Scientist: What surface does this binder cover? The target is a Pseudomonas cation transporter, possibly just one domain of it: MNLHDLSSHARAGHVDGLNLISLEGGNYYLLEARVSGQPFTLEDGHGHILHLRSLEHAREVLQPLPQLPALHLVQTQVHDEMCGMPDEPGMKPGPTSSH

The starting design is an 81-residue minibinder: SFYEAMIDAMSRDELIRAAEEMIRVVRREGLDRDENMRFLMRYLRQSIRALKRNPNDKEAEERLMHAARMVIREMIDLLNQ

Modelled complex:
Amino acid sequence: MNLHDLSSHARAGHVDGLNLISLEGGNYYLLEARVSGQPFTLEDGHGHILHLRSLEHAREVLQPLPQLPALHLVQTQVHDEMCGMPDEPGMKPGPTSSH
Amino acid sequence: SFYEAMIDAMSRDELIRAAEEMIRVVRREGLDRDENMRFLMRYLRQSIRALKRNPNDKEAEERLMHAARMVIREMIDLLNQ
């Protein structure tokens, strides 16, 4: 699906969600559009996955398109077992200063 | 296509095993020299790990199915060049 296809589906009211999926091992993102309950990856019109560098870059790419749902950042890592401790008063104020 | 229908019929564990086999095939055939295939391999591997981490996550399963379909499409395209 390219950006032209996404625009067409959005005008028809069929775009159910937009997810920015972070890829591990690099600072790369892909854009998933959910159209009528089905996932599609955004492509550059040559059949290649659109490579995005950041949430800001994704917003710039999407800015010209009308009638899009909110863009959500999706992390494929649900929990970082080494660093994913909850922040509570008295345990870890801010990012790890008291451990 | 036939491969897409097979993916849709797979259980979670079958899908994971098939996706892992796709990675081995891509590496063995040297198809990961292609930039788009390298990106797809990162997406596929990450999708496998996400589903293994949360086996009941429907979105993770749907993403893995989608990633696998994209890999198959790209494999076919590269082998026909």

Colleague: Binder helices 3 and 4 lie across strands and adjoining loops. There the target offers hydrophobic Ile21, Leu23, Leu30 and Ile49, along with charged Glu24, Glu32, Arg34 and Glu43. All structures and outcomes here are computed, not measured, with each verdict resting on a predicted interface score.

Scientist: Call the best design so far the reference, and build each variant on it. What does Glu74Gln do in helix 4?

Colleague: It is inferior by the score. Binder Glu74 has no stable target contact, yet the variant cannot be placed reliably. The contacts don't explain why.

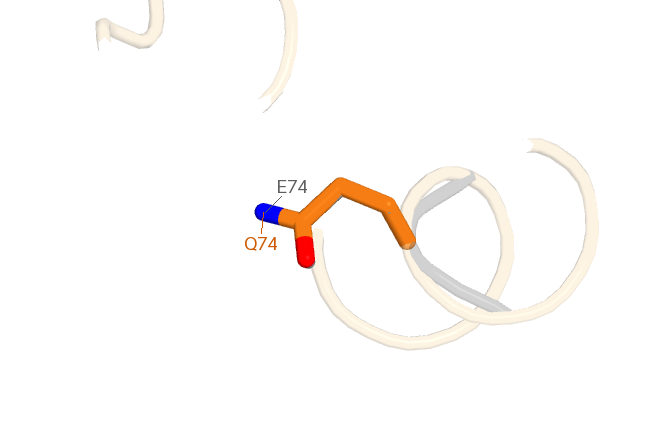
Glu74Gln is overlaid on the earlier pose, old side chain gray and new orange, with no target residue (blue in close-ups) near enough to draw. Here and below, any dashes link polar atoms that lie close in one sampled model; some don't hold up in repeat predictions, and the text doesn't count them.

Scientist: And His66Asn, in the same helix?

Colleague: That is superior by the score and becomes the reference. Histidine touches target Pro39 and Phe40 and hydrogen-bonds to Thr41's backbone and side chain. Asparagine keeps only Pro39 and the side-chain bond, so a compact amide may simply fit more comfortably than a ring.

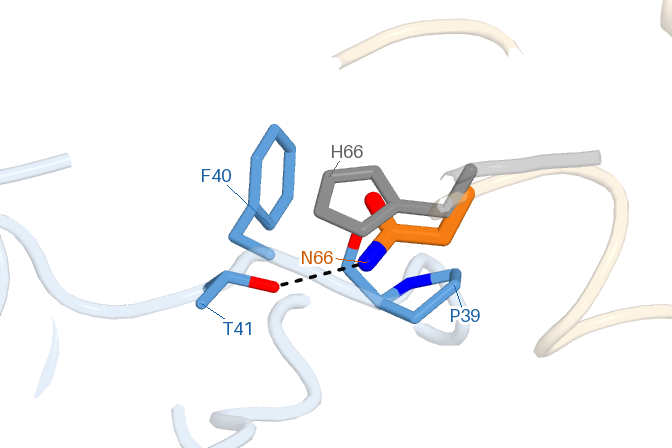
His66Asn is shown with target Pro39, Phe40 and Thr41.

Scientist: What about Arg63Asn, a turn earlier?

Colleague: It scores about the same, so the reference stands. Arginine's packing against target Ile21 and salt bridge to Glu32 disappear, but so does its proximity to positive Arg34, perhaps offsetting the loss. Asparagine only grazes target Val74, and the binder shifts.

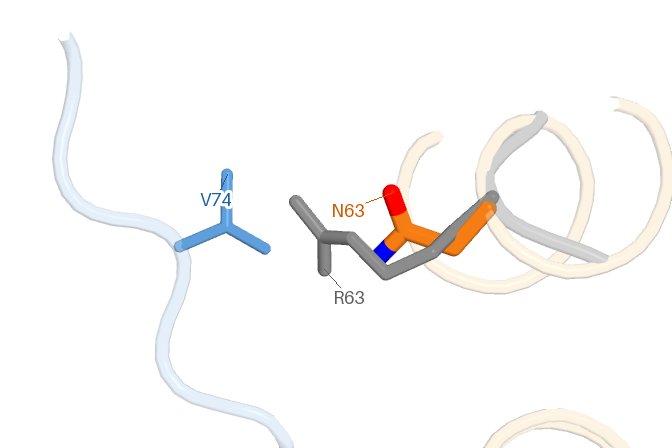
Arg63Asn appears in the new pose beside target Val74.

Scientist: And Arg63Tyr?

Colleague: Far inferior by the score, with no dependable binding arrangement. Since asparagine is tolerated, the bulky ring is a likelier cause than the missing salt bridge.

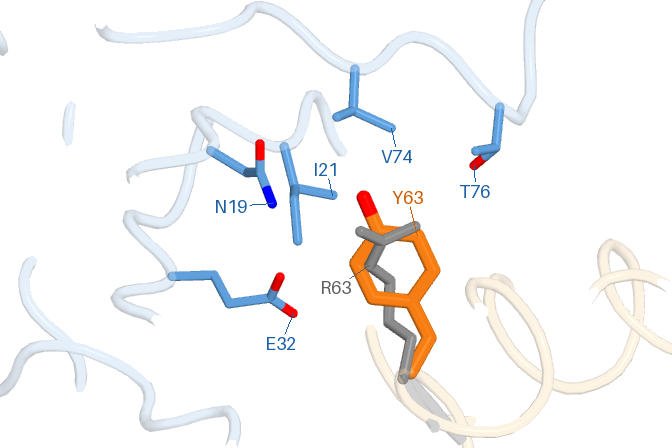
Arg63Tyr is overlaid on the earlier pose near target Asn19, Ile21 and Glu32.

Scientist: How does lengthening the amide with Asn66Gln fare?

Colleague: The score is about level, and asparagine stays. Glutamine still touches target Pro39 but drops the Thr41 hydrogen bond. Binder Glu62 and Met70 gain packing against target Pro39 and Glu43 respectively, which may compensate.

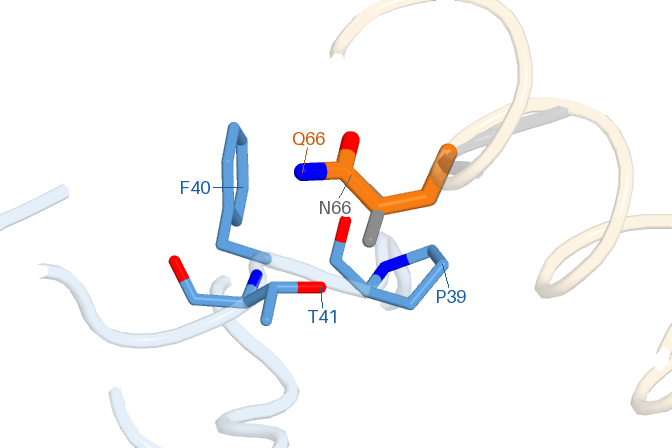
Asn66Gln appears in the new pose with target Pro39, Phe40 and Thr41.

Scientist: What happens with Tyr43Trp, in helix 3?

Colleague: This variant is superior by the score and is carried forward. Tryptophan retains tyrosine's contacts with target Leu23 and Leu30 and also reaches Ile21. Its broader ring probably covers this hydrophobic patch more fully.

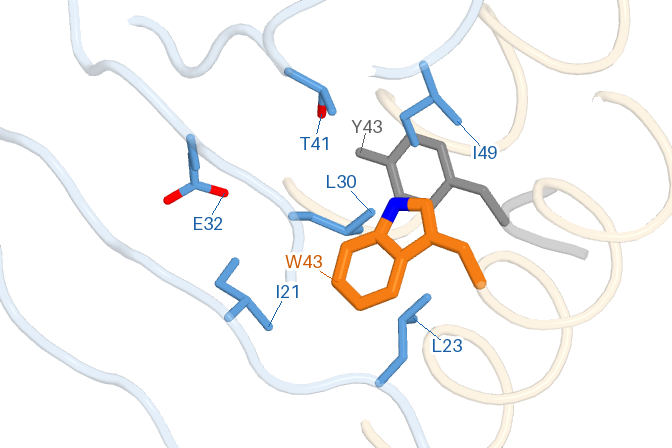
Tyr43Trp is shown with target Ile21, Leu23 and Leu30.

Scientist: And Phe39Trp, one turn away?

Colleague: By the score, it is inferior. Both rings meet target Leu23, Tyr28 and His51, but tryptophan loses Leu30 and Ile49, suggesting that it cannot settle in as phenylalanine does.

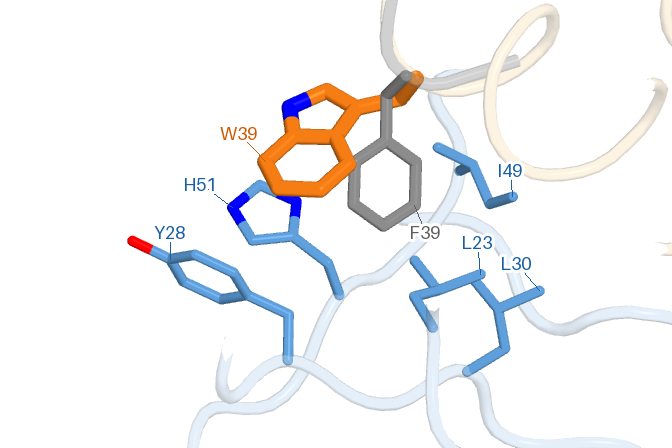
Phe39Trp is shown with target Leu23, Tyr28, Leu30, Ile49 and His51.

Scientist: What about Arg53Ser, at the end of helix 3?

Colleague: The score hardly moves, and arginine stays. A glancing contact with target His79 gives way to one with Val78, so little seems to depend on this side chain.

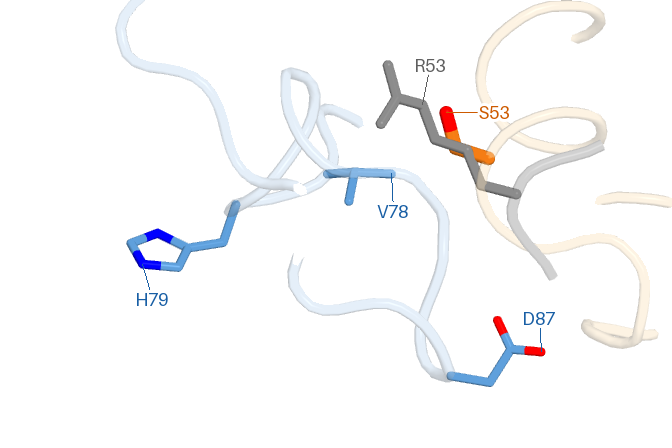
Arg53Ser is shown with target Val78, His79 and Asp87.

Scientist: And Asn54His, in the following loop?

Colleague: About even again, and not adopted. Neither side chain engages the target consistently.

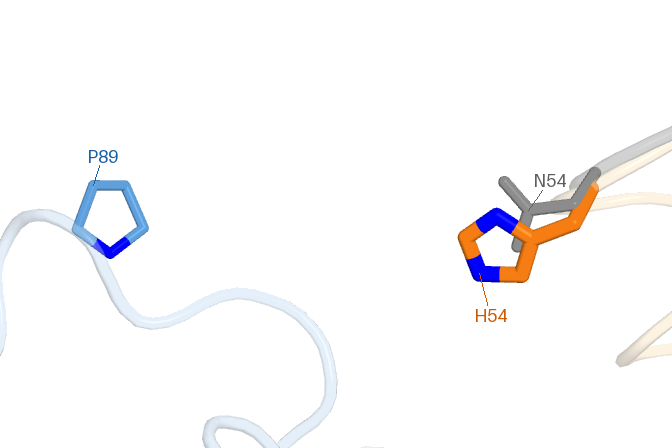
Asn54His is shown with target Pro89.

Scientist: What does Gln46Tyr do in helix 3?

Colleague: It comes out inferior by the score. Glutamine hydrogen-bonds to the target backbone at Ser22 and Glu24. Tyrosine still rests against Leu23 and Thr76 but makes neither bond. The binder shifts, and its Arg49 loses a salt bridge to target Glu24, suggesting that the amide helps position the helix.

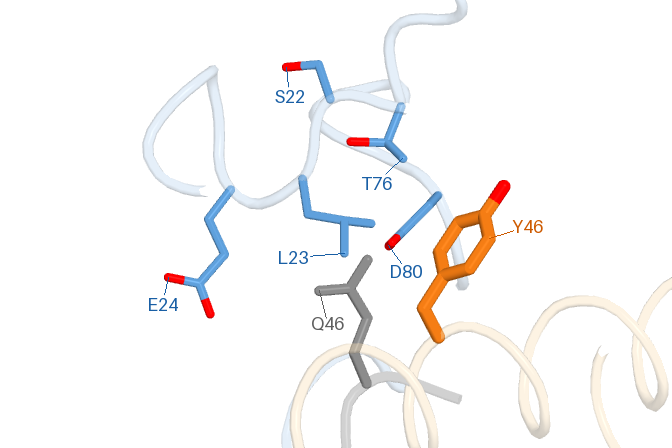
Gln46Tyr is shown with target Ser22, Leu23, Glu24 and Thr76.

Scientist: And Gln46Asp?

Colleague: Far inferior by the score, and the binder's placement becomes uncertain. Aspartate is shorter, lacks the amide's hydrogen-bond donor and brings negative charge near target Glu24. Any of these could contribute.

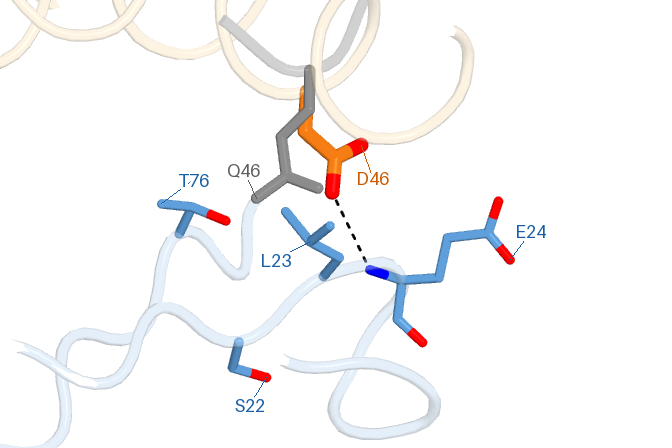
Gln46Asp is shown with target Ser22, Leu23, Glu24 and Thr76.

Scientist: How does Glu74Gln fare on the present reference?

Colleague: It is far superior by the score and becomes the new reference. Either residue merely brushes target His48, and binder Phe39 loses its contact with target Ile49, so the contacts don't account for the gain. The same substitution is inferior before His66Asn+Tyr43Trp, so its predicted effect depends on the background.

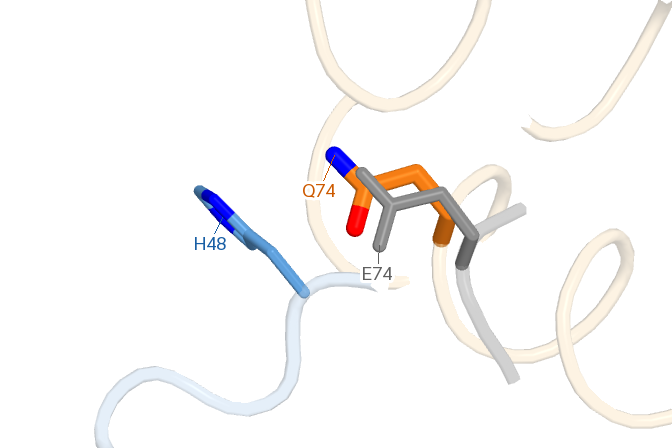
Glu74Gln is shown with target His48.

Scientist: What about Trp43Leu?

Colleague: That one is inferior by the score. Tryptophan now spans target Ile21, Leu23, Leu30 and Ile49, while leucine reaches only Ile21. Together with the tyrosine comparison, this suggests that the patch rewards a large hydrophobic surface.

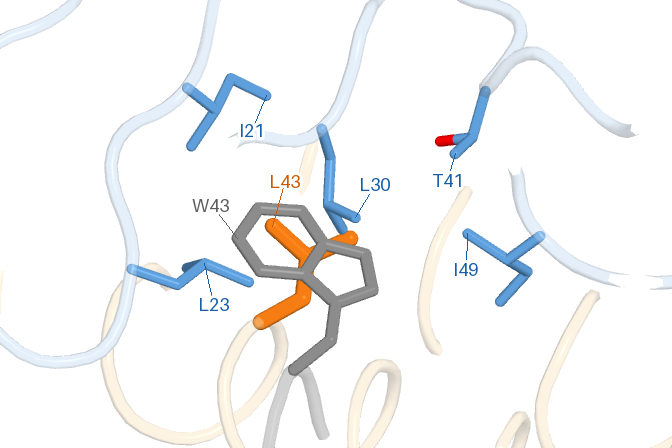
Trp43Leu is shown with target Ile21, Leu23, Leu30 and Ile49.

Scientist: And Arg73Asp, in helix 4?

Colleague: The variant is far inferior by the score and has no trustworthy pose. Arginine forms a salt bridge with target Glu43 and hydrogen-bonds to Gly47's backbone. Aspartate would probably forfeit both and repel Glu43.

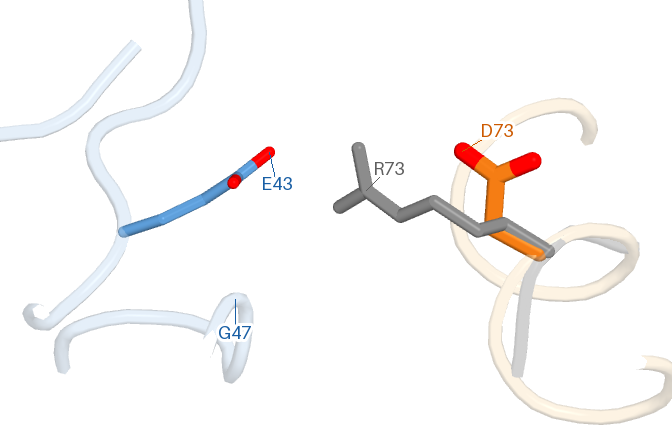
Arg73Asp is overlaid on the earlier pose near target Glu43 and Gly47.

Scientist: What comes of Leu40Ile, in helix 3?

Colleague: It is far inferior by the score. Both isomers touch target Ile49. Elsewhere, binder Glu62 and Asn66 lose contacts with target Pro39, while Asn66 gains a bond to target Thr41. Isoleucine's branching near the backbone may suit the helix less well, but the contacts hardly explain so large a drop.

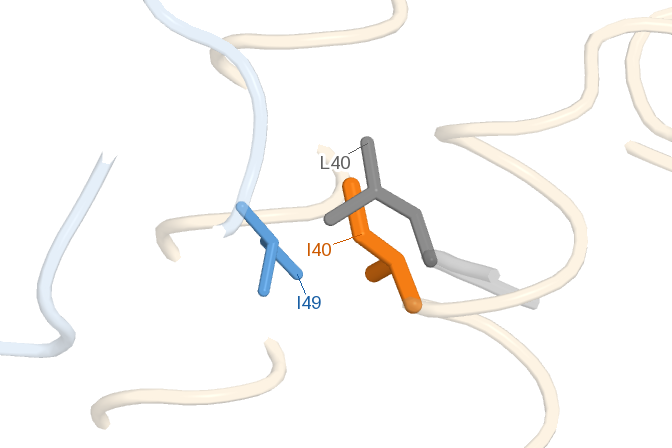
Leu40Ile is shown with target Ile49.

Scientist: And next door, Phe39Tyr?

Colleague: Also far inferior by the score. Tyrosine keeps target Tyr28 and His51 and even hydrogen-bonds to His51. However, the pose shifts, and binder Trp43 loses target Leu23 and Ile49. Accommodating the hydroxyl apparently costs more than its bond returns.

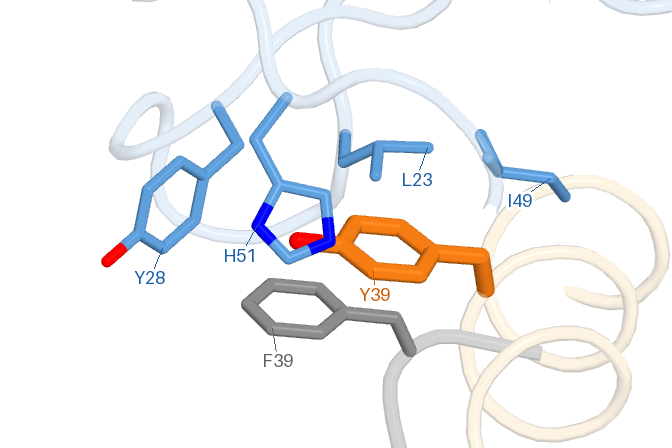
Phe39Tyr is shown with target Leu23, Tyr28, Ile49 and His51.

Scientist: What does Ala67Met do in helix 4?

Colleague: It is superior by the score and joins the reference. Alanine makes no lasting contact, whereas methionine reaches target Thr41 and Ile49, plausibly filling unused space with its flexible chain. Binder Trp43 also gains packing against target Ser22 and Tyr29 and a hydrogen bond to His51, although binder Asn36 and Glu59 lose polar contacts.

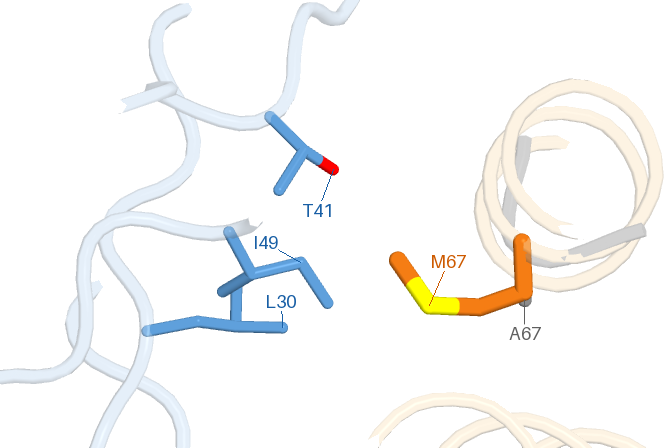
Ala67Met is shown with target Leu30, Thr41 and Ile49.

Scientist: And Val71Thr, a turn further on?

Colleague: Far inferior by the score, with no reliable placement. Valine has no persistent target contact, so the interface offers no direct explanation. A polar hydroxyl might disturb the binder's own packing.

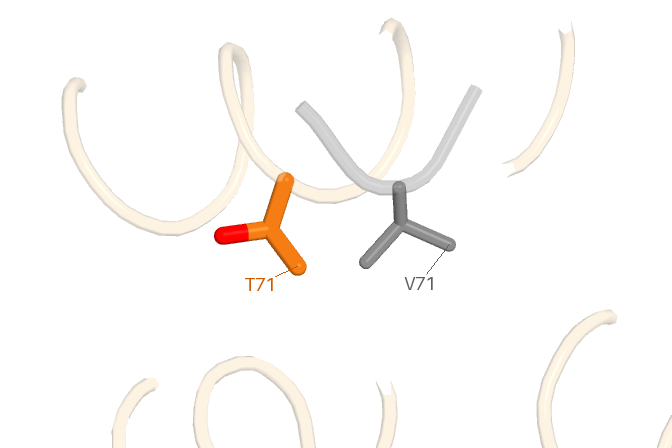
Val71Thr is overlaid on the earlier pose, with no target residue near enough to draw.

Scientist: What about Gln46Asn, back in helix 3?

Colleague: By the score it is far inferior, and no convincing pose emerges. Asparagine keeps the amide but is one carbon shorter, probably too short to bond to the target backbone at Ser22 and Glu24. Alongside tyrosine and aspartate, it suggests that both reach and chemistry matter.

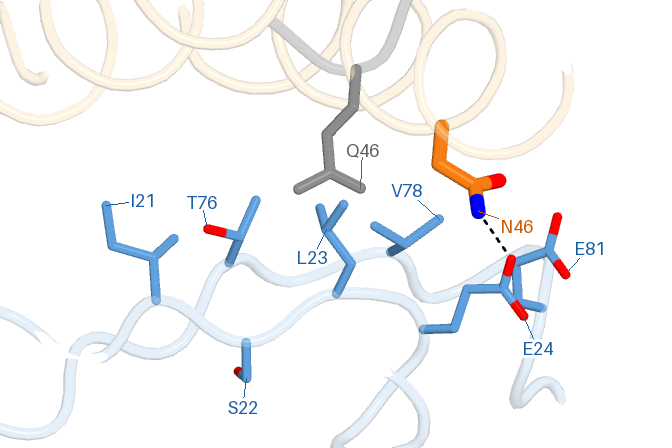
Gln46Asn is shown with target Ser22, Leu23, Glu24 and Thr76.

Scientist: Which design is best overall?

Colleague: Tyr43Trp+His66Asn+Ala67Met+Glu74Gln, which is far superior to the start by the score and has a confidently predicted interface. Its sequence is: SFYEAMIDAMSRDELIRAAEEMIRVVRREGLDRDENMRFLMRWLRQSIRALKRNPNDKEAEERLMNMARMVIRQMIDLLNQ

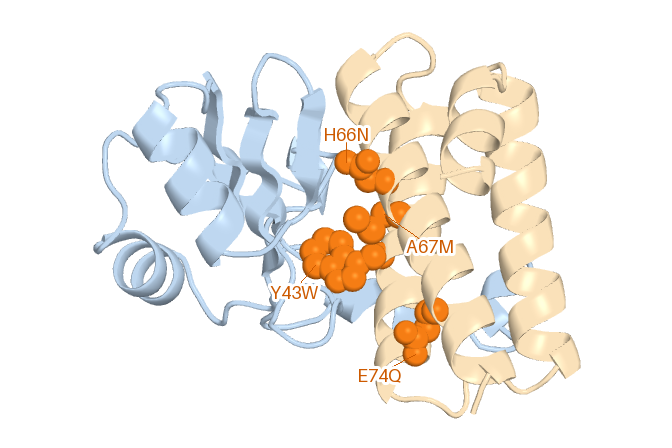
The final complex shows the target in pale blue and the binder in pale orange, with substituted side chains as orange spheres.

Scientist: So what does this target want from a binder?

Colleague: On helix 3, the predictions favor a broad tryptophan at 43 over target Ile21, Leu23, Leu30 and Ile49. They also favor phenylalanine at 39 against target Tyr28 and His51, leucine at 40 against Ile49, and glutamine at 46 to reach the backbone of Ser22 and Glu24.

On helix 4, they favor an amide at 66 near target Pro39, methionine at 67 against Thr41 and Ile49, and arginine at 73 opposite Glu43. Glutamine at 74 helps only in the later background. Binder Arg49, Glu62 and Arg63 form further salt bridges, though Arg63 appears replaceable by asparagine, and positions 53 and 54 tolerate the substitutions tried.

The predictions argue against enlarging the ring or adding a hydroxyl at 39, isoleucine at 40, a smaller residue at 43, and a shorter or aromatic one at 46. They likewise disfavor tyrosine at 63, threonine at 71 and negative charge at 73.